Researcher: The binder, a nanobody, covers a mostly helical face of a Clostridium DUF3791 domain-containing protein, where hydrophobic and aromatic side chains lie among charged ones. Numbering runs sequentially along each chain, without an antibody scheme.

Target: MCIEDNIIQLQVIMSSYLITRWRITPKTFIEKDEKYNILRYIRLCYEPFHLTGEEGIAEDIEEFIRERGGDI

Starting nanobody: QVQLQESGGGLVQAGGSLRLSCAASGRTRSILLMGWFRQAPGKEREFVAAVRRSKNTAYYADSVKGRFTISRDNAKNTVFLQMNSLKPEDTAVYYCAGVVLGDDGNPSPPTLYWGKGTQVTVSS

Computed backbone of the complex, before any changes:
């Protein structure tokens, strides 16, 4: 599995995790991603993120959104 | 625009220590995550360590855990990598990297910035 496949897999895992954690729909997640570039952030941070569990990554992403003035 | 400048590289004997610094300039308030990658000749660039601005959360590659410590001085917009118990396999060019938030106007995607690198050579 190439590095690109691994990045996409992490993006999929975290999308599913965040939808559950935030108690939102997939549609709402897509809207948040369009606004905040969540999937791109996961891609840029792949190397540290894949060494960490989903909860730690989610906490990082929540802070990323807050730094852009957003709500969860 | 953000610029990253590494310093502190050099030649050291196995078992020795070095401290790398990476100074950020430009739109430094927008830098959320800073860290280090390294690349040895003939090898792919590999992750070493990273630290967030607002939390004391640090990430480490398994190969450096317990020997390297990353820290960040937000007032000086500088990140440090303390490298102890150095081994010849730590020989590489060390690159500072930063994840920078986009502008607040039209939402811009975050961007990854790279320094020019600093050479670390560990002799046996």
């Amino acid at each position: 599995m190439c590095i690109e496949d691994n990045i996409i897999q992490l993006q999929v895992i975290m999308s599913s995790y965040l939808i559950t954690r935030w108690r939102i729909t997939p549609k709402t997640f897509i809207e948040k991603d369009e606004k905040y570039n969540i999937l791109r952030y996961i891609r840029l941070c792949y190397e540290p993120f894949h060494l960490t569990g989903e909860e730690g990554i989610a906490e990082d992403i929540e802070e990323f959104i807050r730094e852009r003035g957003g709500d969860i | 625009q953000v610029q990253l400048q590494e310093s502190g590289g050099g030649l050291v004997q196995a078992g020795g220590s070095l401290r790398l610094s990476c100074a950020a300039s430009g739109r430094t308030r927008s830098i959320l995550l800073m860290g280090w990658f390294r690349q040895a000749p003939g090898k792919e660039r590999e992750f070493v360590a990273a630290v967030r601005r607002s939390k004391n959360t640090a990430y480490y590659a398994d190969s450096v855990k317990g020997r390297f410590t990353i820290s960040r001085d937000n007032a000086k917009n500088t990140v440090f990598l303390q490298m102890n118990s150095l081994k010849p396999e730590d020989t590489a060019v060390y690159y500072c990297a930063g994840v920078v938030l986009g502008d607040d106007g039209n939402p811009s995607p975050p961007t990854l910035y790279w320094g020019k690198g600093t050479q670390v050579t560990v002799s046996s």

Modeller: All structures and binding outcomes here are computed, and none has been measured. Each candidate is compared with its parent, the best design so far. Substitutions are always in the binder, and the residues they contact belong to the target.

Researcher: Take R52V+Y59F+L101M+L112Y. In CDR2, Arg52 forms a salt bridge with target Asp60 and hydrogen-bonds to Tyr41, while Tyr59 also bonds to Asp60. In CDR3, Leu101 lies against Phe64, Glu67 and Arg68, and Leu112 grazes Leu44. Which way does predicted affinity move?

Modeller: Sharply downward, so the parent stays. No reliable binding arrangement emerges. Removing both bonds to Asp60 is a plausible cause, though the four substitutions cannot be separated.

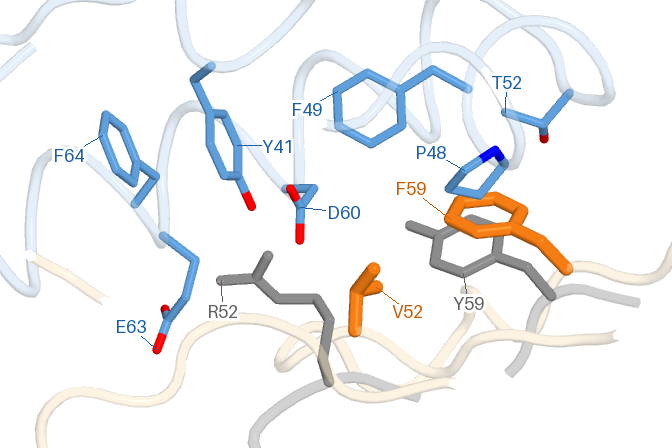
Y59F and R52V near target Tyr41, Pro48 and Asp60, with old side chains gray, new ones orange and target residues blue. In every panel, a dashed line is a polar contact in that particular model; only those that persist from model to model count as bonds in the text.

Researcher: In CDR3, Pro109 rests on target Asn37, and Leu112 skims Leu44. Can P109F+L112M out-bind the parent?

Modeller: It is predicted to, and becomes the parent. Phe109 reaches Arg40 as well as Asn37, Met112 settles against Leu44, and binder Ser108 gains a backbone hydrogen bond to Asn37. The longer side chains probably bury more surface.

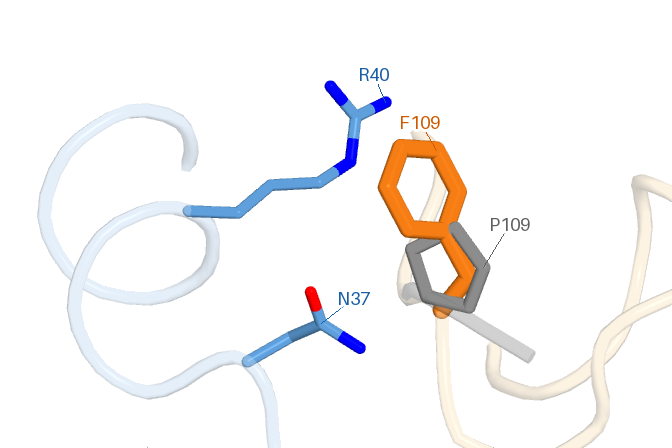
P109F beside target Asn37 and Arg40.

Researcher: What is the verdict on L101Q+F109E+P110F? Leu101 contacts target Phe64 and Arg68, Phe109 covers Asn37 and Arg40, and Pro110 nestles among Asn37, Arg40, Tyr41, Leu44 and Phe64.

Modeller: Unfavourable; predicted binding goes down. Phe110 keeps proline's partners, but Gln101 loses Phe64 and Glu109 only brushes Asn37. Trading hydrophobic packing for polar groups may be the cost.

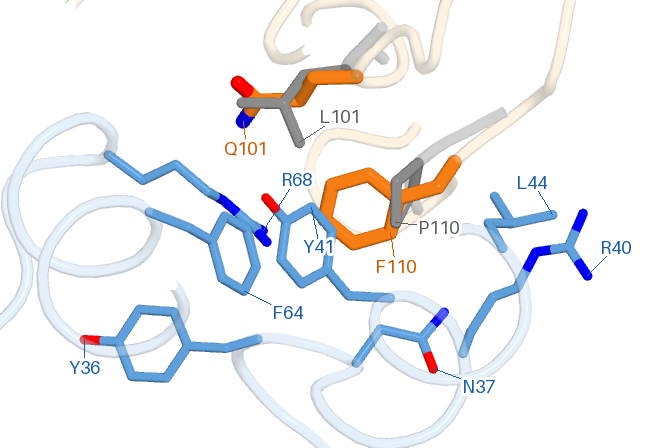
P110F and L101Q with target Tyr41, Leu44, Phe64 and Arg68.

Researcher: Does S54D+Y59S+P110F make the binder stick better? Ser54 in CDR2 hydrogen-bonds to target Glu63 and Glu67, Tyr59 spans Pro48, Phe49, Thr52 and Asp60, and Pro110 sits against Tyr41 and Phe64.

Modeller: No, modelled binding is far worse, without a dependable placement on the target. Aspartate could be repelled by the two glutamates, and serine lacks tyrosine's ring and reach.

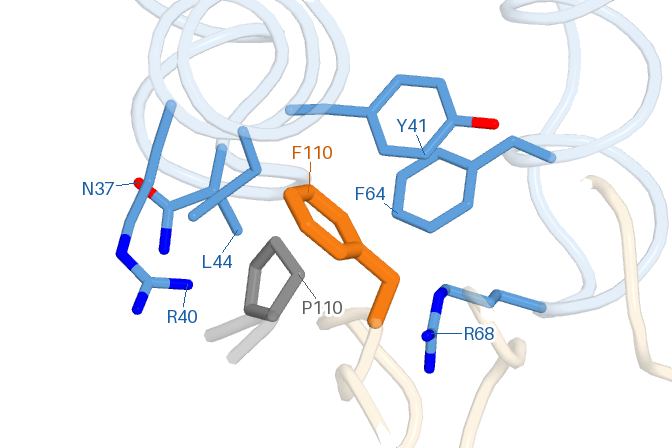
P110F near target Arg40, Tyr41, Leu44 and Phe64.

Researcher: Say whether L33M+P110L+T111E raises binding. Leu33 in CDR1 just reaches target Cys45, Pro110 bonds through its backbone to Arg40, and Thr111 grazes Arg40 and Leu44.

Modeller: It does in the prediction, and this becomes the parent. Met33 packs against Cys45, Leu110 keeps the backbone bond while contacting Tyr41 and Phe64, and Glu111 forms a salt bridge with Arg40. The charge pair and closer packing plausibly outweigh binder Phe109 losing its contacts.

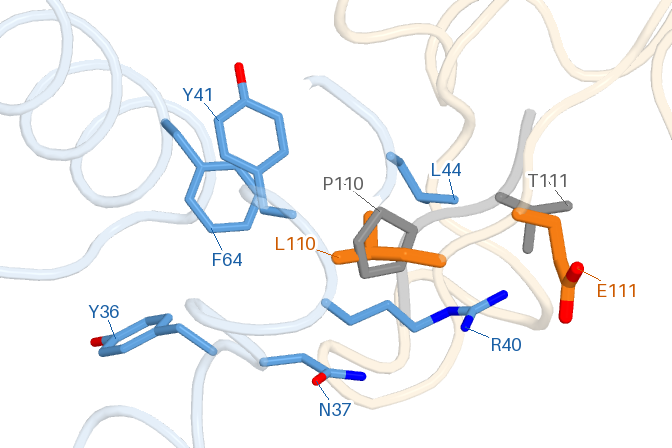
P110L and T111E with target Arg40, Tyr41 and Phe64.

Researcher: Which way does L32A+M33R+L110V+M112E shift affinity? Leu32 in CDR1 and Leu110 both touch target Phe64, Met33 touches Cys45, and Met112 touches Leu44.

Modeller: Downward, by prediction. Arg33 gains a salt bridge to Asp60, but binder Arg52 loses its bonds to Tyr41 and Glu67 while pairing with Glu63. Ala32 leaves Phe64, Val110 keeps its hold, and Glu112 puts a charge against hydrophobic Leu44, probably a poor match.

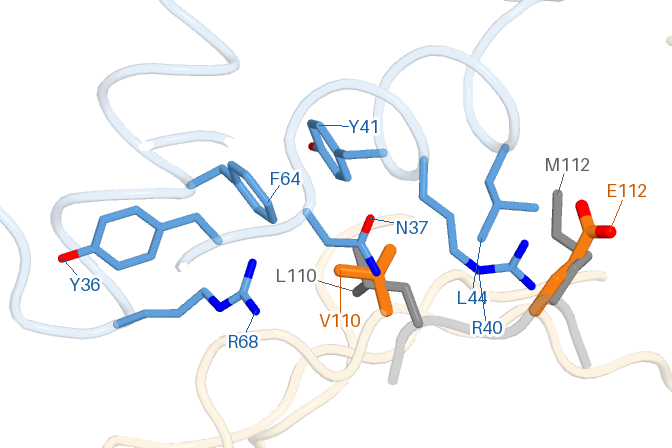
L110V and M112E near target Tyr41, Leu44 and Phe64.

Researcher: Can M33A+R52N+Y59N+S108N beat the parent? Met33 meets target Cys45, Arg52 pairs with Asp60 and Glu67, Tyr59 covers Pro48 and Phe49, and Ser108 skims Asn37.

Modeller: No, it is expected to fall short. The binder shifts, Asn52 retains only Asp60, Asn59 loses Phe49 and Asp60, and Ala33 and Asn108 make only glancing contact. The shorter CDR2 side chains seem unable to replace the lost salt bridges and aromatic packing.

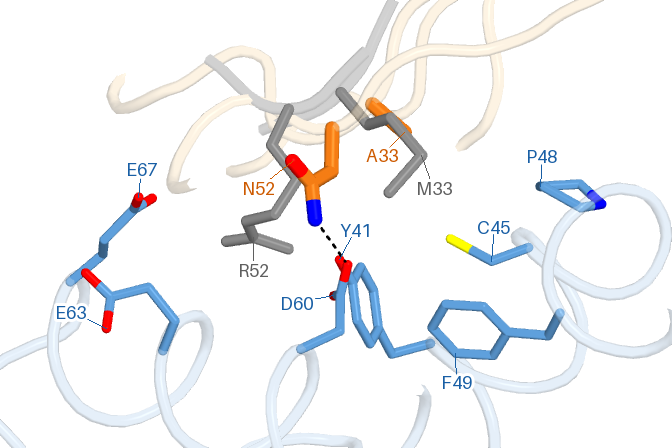
R52N and M33A with target Cys45, Asp60 and Glu67.

Researcher: How would you judge L32A+S54R+K55G? Leu32 leans on target Phe64, Ser54 bonds to Glu63 and Glu67, and Lys55 lies along Glu63.

Modeller: Favourable; predicted binding goes up, making this the parent. Ala32 still touches Phe64, and binder Ala50 and Leu101 gain contact with Pro48 and Phe64 respectively. Arg54 only skirts the glutamates and Gly55 has no stable partner, so improved seating elsewhere may be responsible.

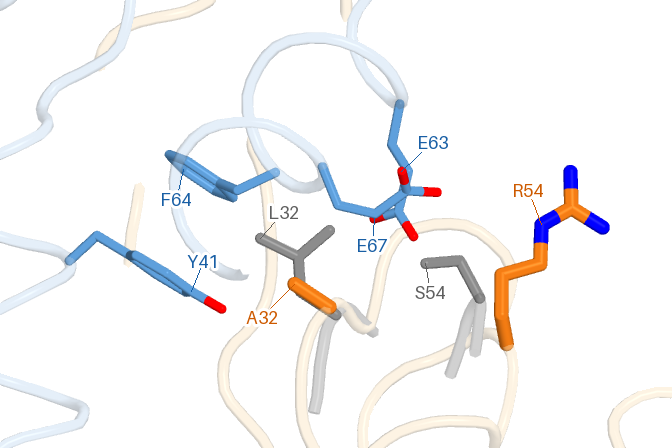
S54R and L32A near target Glu63, Phe64 and Glu67.

Researcher: Does A50G+R52K+L101I tighten binding? Ala50 in CDR2 touches target Pro48, Arg52 bonds to Tyr41, Asp60 and Glu67, and Leu101 contacts Phe64 and Arg68.

Modeller: No, computed binding weakens. Ile101 keeps both partners, but Gly50 loses Pro48, and Lys52 pairs with Glu63 in place of arginine's network. Positive charge alone may be insufficient, since arginine's broad tip can bond in several directions.

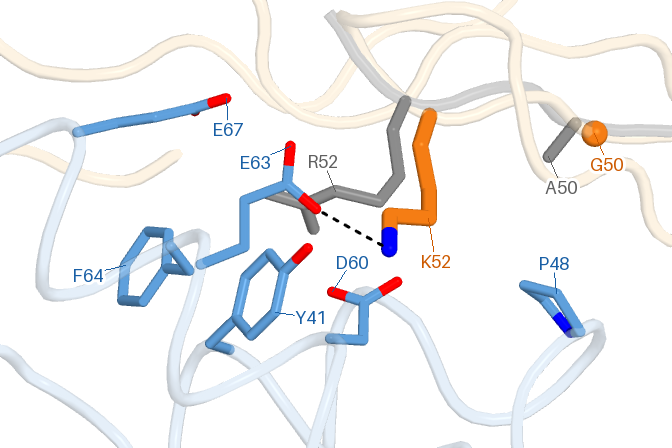
R52K and A50G with target Tyr41, Pro48, Asp60 and Glu63.

Researcher: Does P107I+L110V+M112I raise binding? In CDR3, Pro107 makes a backbone hydrogen bond to target Arg68, Leu110 fits among Asn37, Arg40, Tyr41, Leu44 and Phe64, and Met112 meets Leu44.

Modeller: It doesn't; predicted binding falls. Ile107 contacts Lys35 and Arg68, and Ile112 keeps Leu44. Val110 retains the backbone bond to Arg40 but stops packing against it and Asn37, perhaps being too short here.

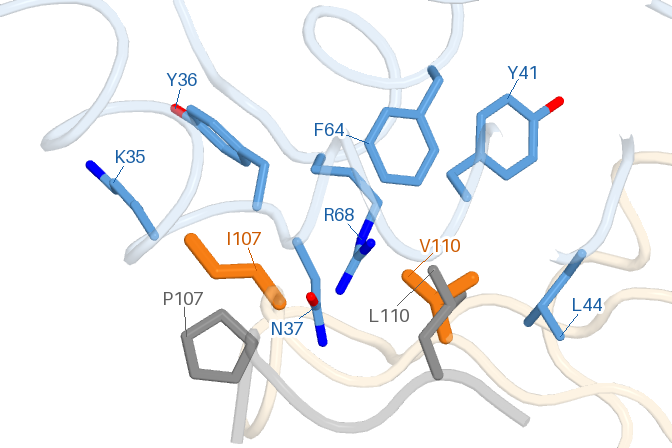
L110V and P107I near target Lys35, Tyr41, Phe64 and Arg68.

Researcher: Where does N56T+N106G move affinity? Neither Asn56 in CDR2 nor Asn106 in CDR3 has a lasting target contact.

Modeller: In neither direction; predicted affinity is about the same, and the parent stays. Both replacements also remain unengaged, which likely explains it.

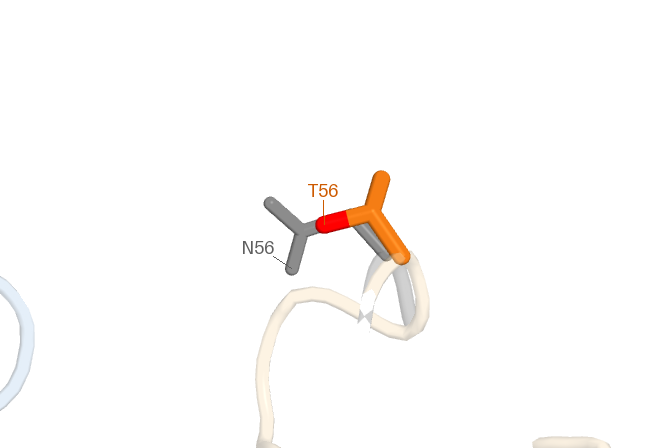
N56T, with no target residue close enough to draw.

Researcher: Can R54A+D104Y+S108Y outdo the parent? Arg54 skirts target Glu63 and Glu67, Asp104 in CDR3 has no regular partner, and Ser108 makes a backbone bond to Asn37.

Modeller: No, the prediction is roughly a tie, so the parent remains. Ala54 contacts both glutamates, Tyr108 adds Glu34, and Tyr104 stays free. Binder Arg52 loses its bonds to Tyr41 and Glu67, possibly cancelling the gains.

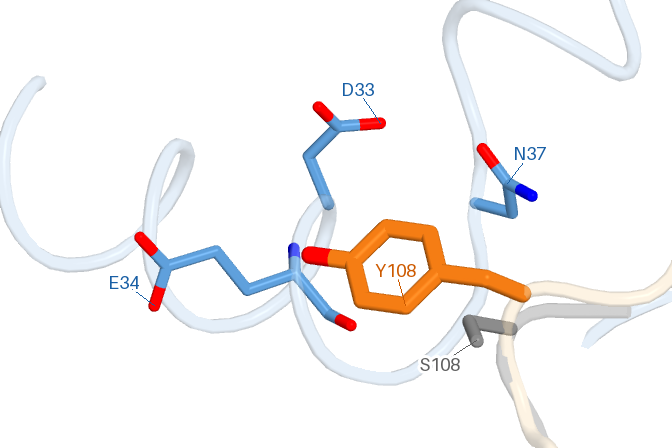
S108Y beside target Asp33, Glu34 and Asn37.

Researcher: What is your verdict on A50I+R54W+S108R+E111H? Ala50 touches target Pro48, Arg54 brushes Glu63 and Glu67, Ser108 bonds to Asn37, and Glu111 pairs with Arg40.

Modeller: Strongly unfavourable; modelled binding drops a long way. Ile50 keeps Pro48 and Trp54 lies on Glu67, but His111 reduces the salt bridge to a hydrogen bond. Arg108 loses the Asn37 bond and brings positive charge near Arg40, which could compound that loss.

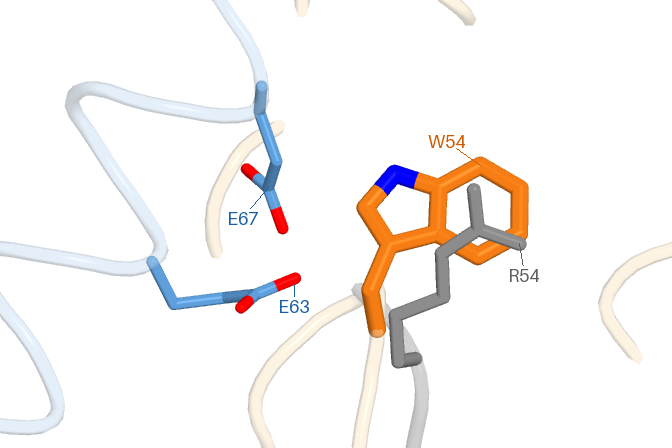
R54W beside target Glu63 and Glu67.

Researcher: Does A32T+R52N+L110M+M112N improve sticking? Ala32 and Leu110 contact target Phe64, Arg52 bridges Asp60 and Glu67, and Met112 covers Leu44.

Modeller: No, it is predicted to bind worse. Thr32 and Met110 preserve most packing, but Asn52 hardly reaches Asp60 and Asn112 hardly reaches Leu44. The missing salt bridges and hydrophobic cover are likely causes.

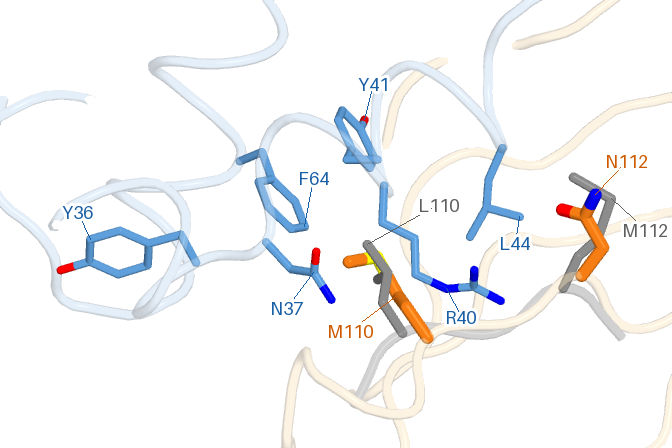
L110M and M112N with target Tyr41, Leu44 and Phe64.

Researcher: Say whether R52Y+Y59W raises binding. Both original residues bond to target Asp60; Arg52 also engages Tyr41 and Glu67, and Tyr59 covers Pro48, Phe49 and Thr52.

Modeller: It doesn't; predicted binding is far lower. Tyr52 reaches the backbone of Glu63 and Phe64, and Trp59 keeps its neighbours, yet neither bonds to Asp60. Covering that carboxylate without a bonding partner is probably costly.

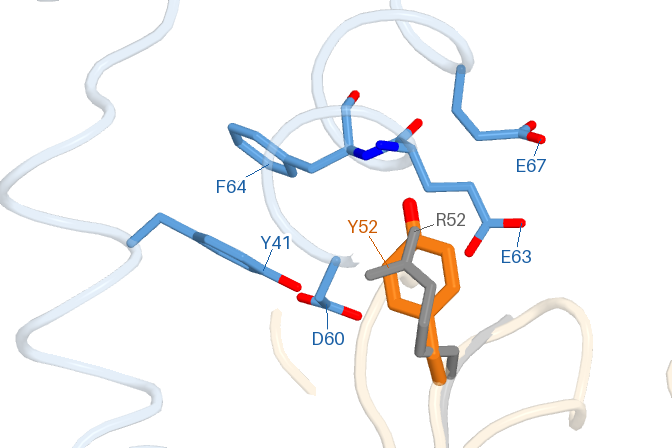
R52Y among target Tyr41, Asp60, Glu63, Phe64 and Glu67.

Researcher: Which way does M33Q+Y59D+L110S take affinity? Met33 touches target Cys45, Tyr59 stretches from Pro48 to Asp60, and Leu110 fills the space by Tyr41, Leu44 and Phe64.

Modeller: Steeply downward in the prediction, and the binder moves. Gln33 gains a hydrogen bond to Asp60, but Asp59 only grazes Leu51 and Ser110 retains only Arg40. Small polar residues apparently leave both hydrophobic patches poorly covered.

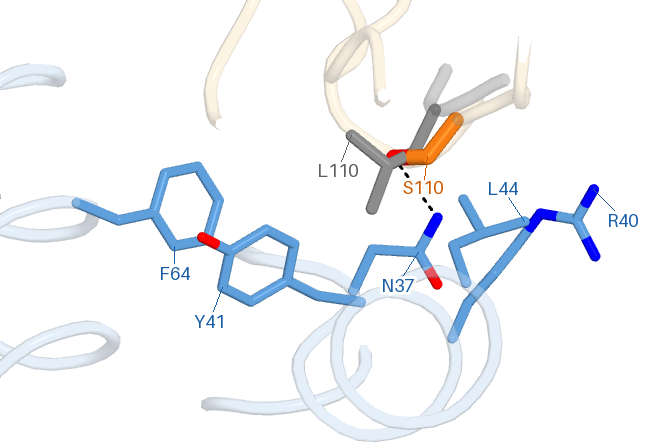
L110S near target Arg40, Tyr41, Leu44 and Phe64.

Researcher: Can M34V+R53W+N106G+F109T out-bind the parent? Arg53 in CDR2 skims target Glu67, while Met34 in CDR1, Asn106 and Phe109 have no consistent target contact.

Modeller: Yes, it is predicted to, and becomes the parent. Thr109 brushes Asn37, the other three remain unengaged, and binder Leu110 loses Leu44. These contacts do not explain the gain.

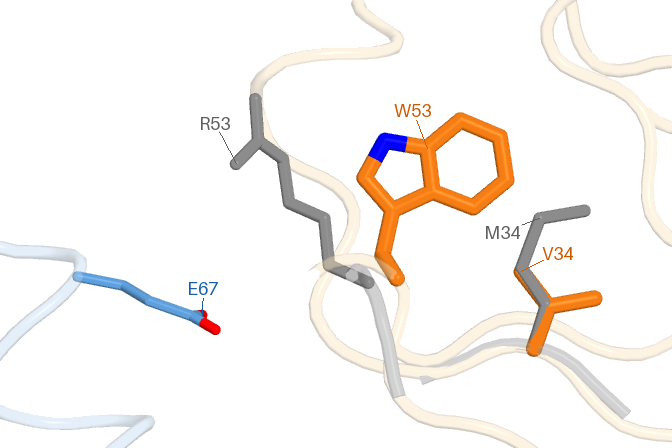
R53W and M34V with target Glu67.

Researcher: Which design is best overall?

Modeller: That last candidate, with a confidently modelled interface and far better predicted binding than the start. It carries L32A+L33M+M34V+R53W+S54R+K55G+N106G+P109T+P110L+T111E+L112M.

Final nanobody: QVQLQESGGGLVQAGGSLRLSCAASGRTRSIAMVGWFRQAPGKEREFVAAVRWRGNTAYYADSVKGRFTISRDNAKNTVFLQMNSLKPEDTAVYYCAGVVLGDDGGPSTLEMYWGKGTQVTVSS

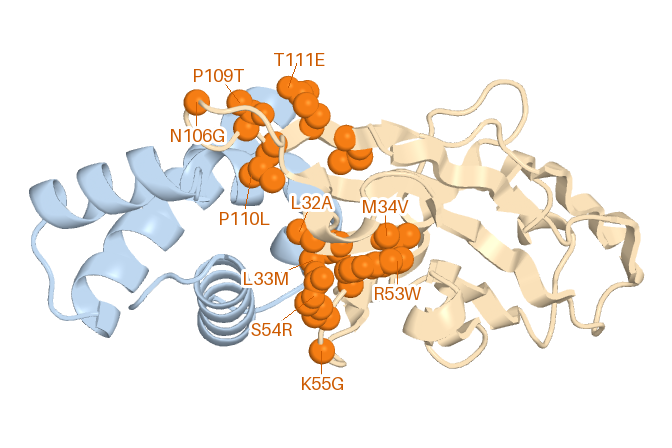
The final complex, with the target pale blue, the binder pale orange and side chains differing from the start as orange spheres.

Researcher: What does this target want from a binder?

Modeller: The predictions favor arginine at binder position 52, pairing with target Asp60 and Glu67, and tyrosine at 59, covering Pro48 and Phe49 while bonding to Asp60. Every candidate replacing either fares worse, though substitutions always come in groups, so individual credit is uncertain.

In CDR3, they favor leucine at 110 against target Tyr41 and Phe64, an acid at 111 facing Arg40, and hydrophobic side chains at 101 and 112 for Phe64 and Leu44. Binder Met33 covers target Cys45, while framework Phe37 and Phe47, never varied, cover the patch around target Glu47.

They disfavor small polar or charged groups in the hydrophobic seats, acids beside the target's acidic cluster, and added bulk or packing that comes at the expense of the bonds to target Asp60 and Arg40.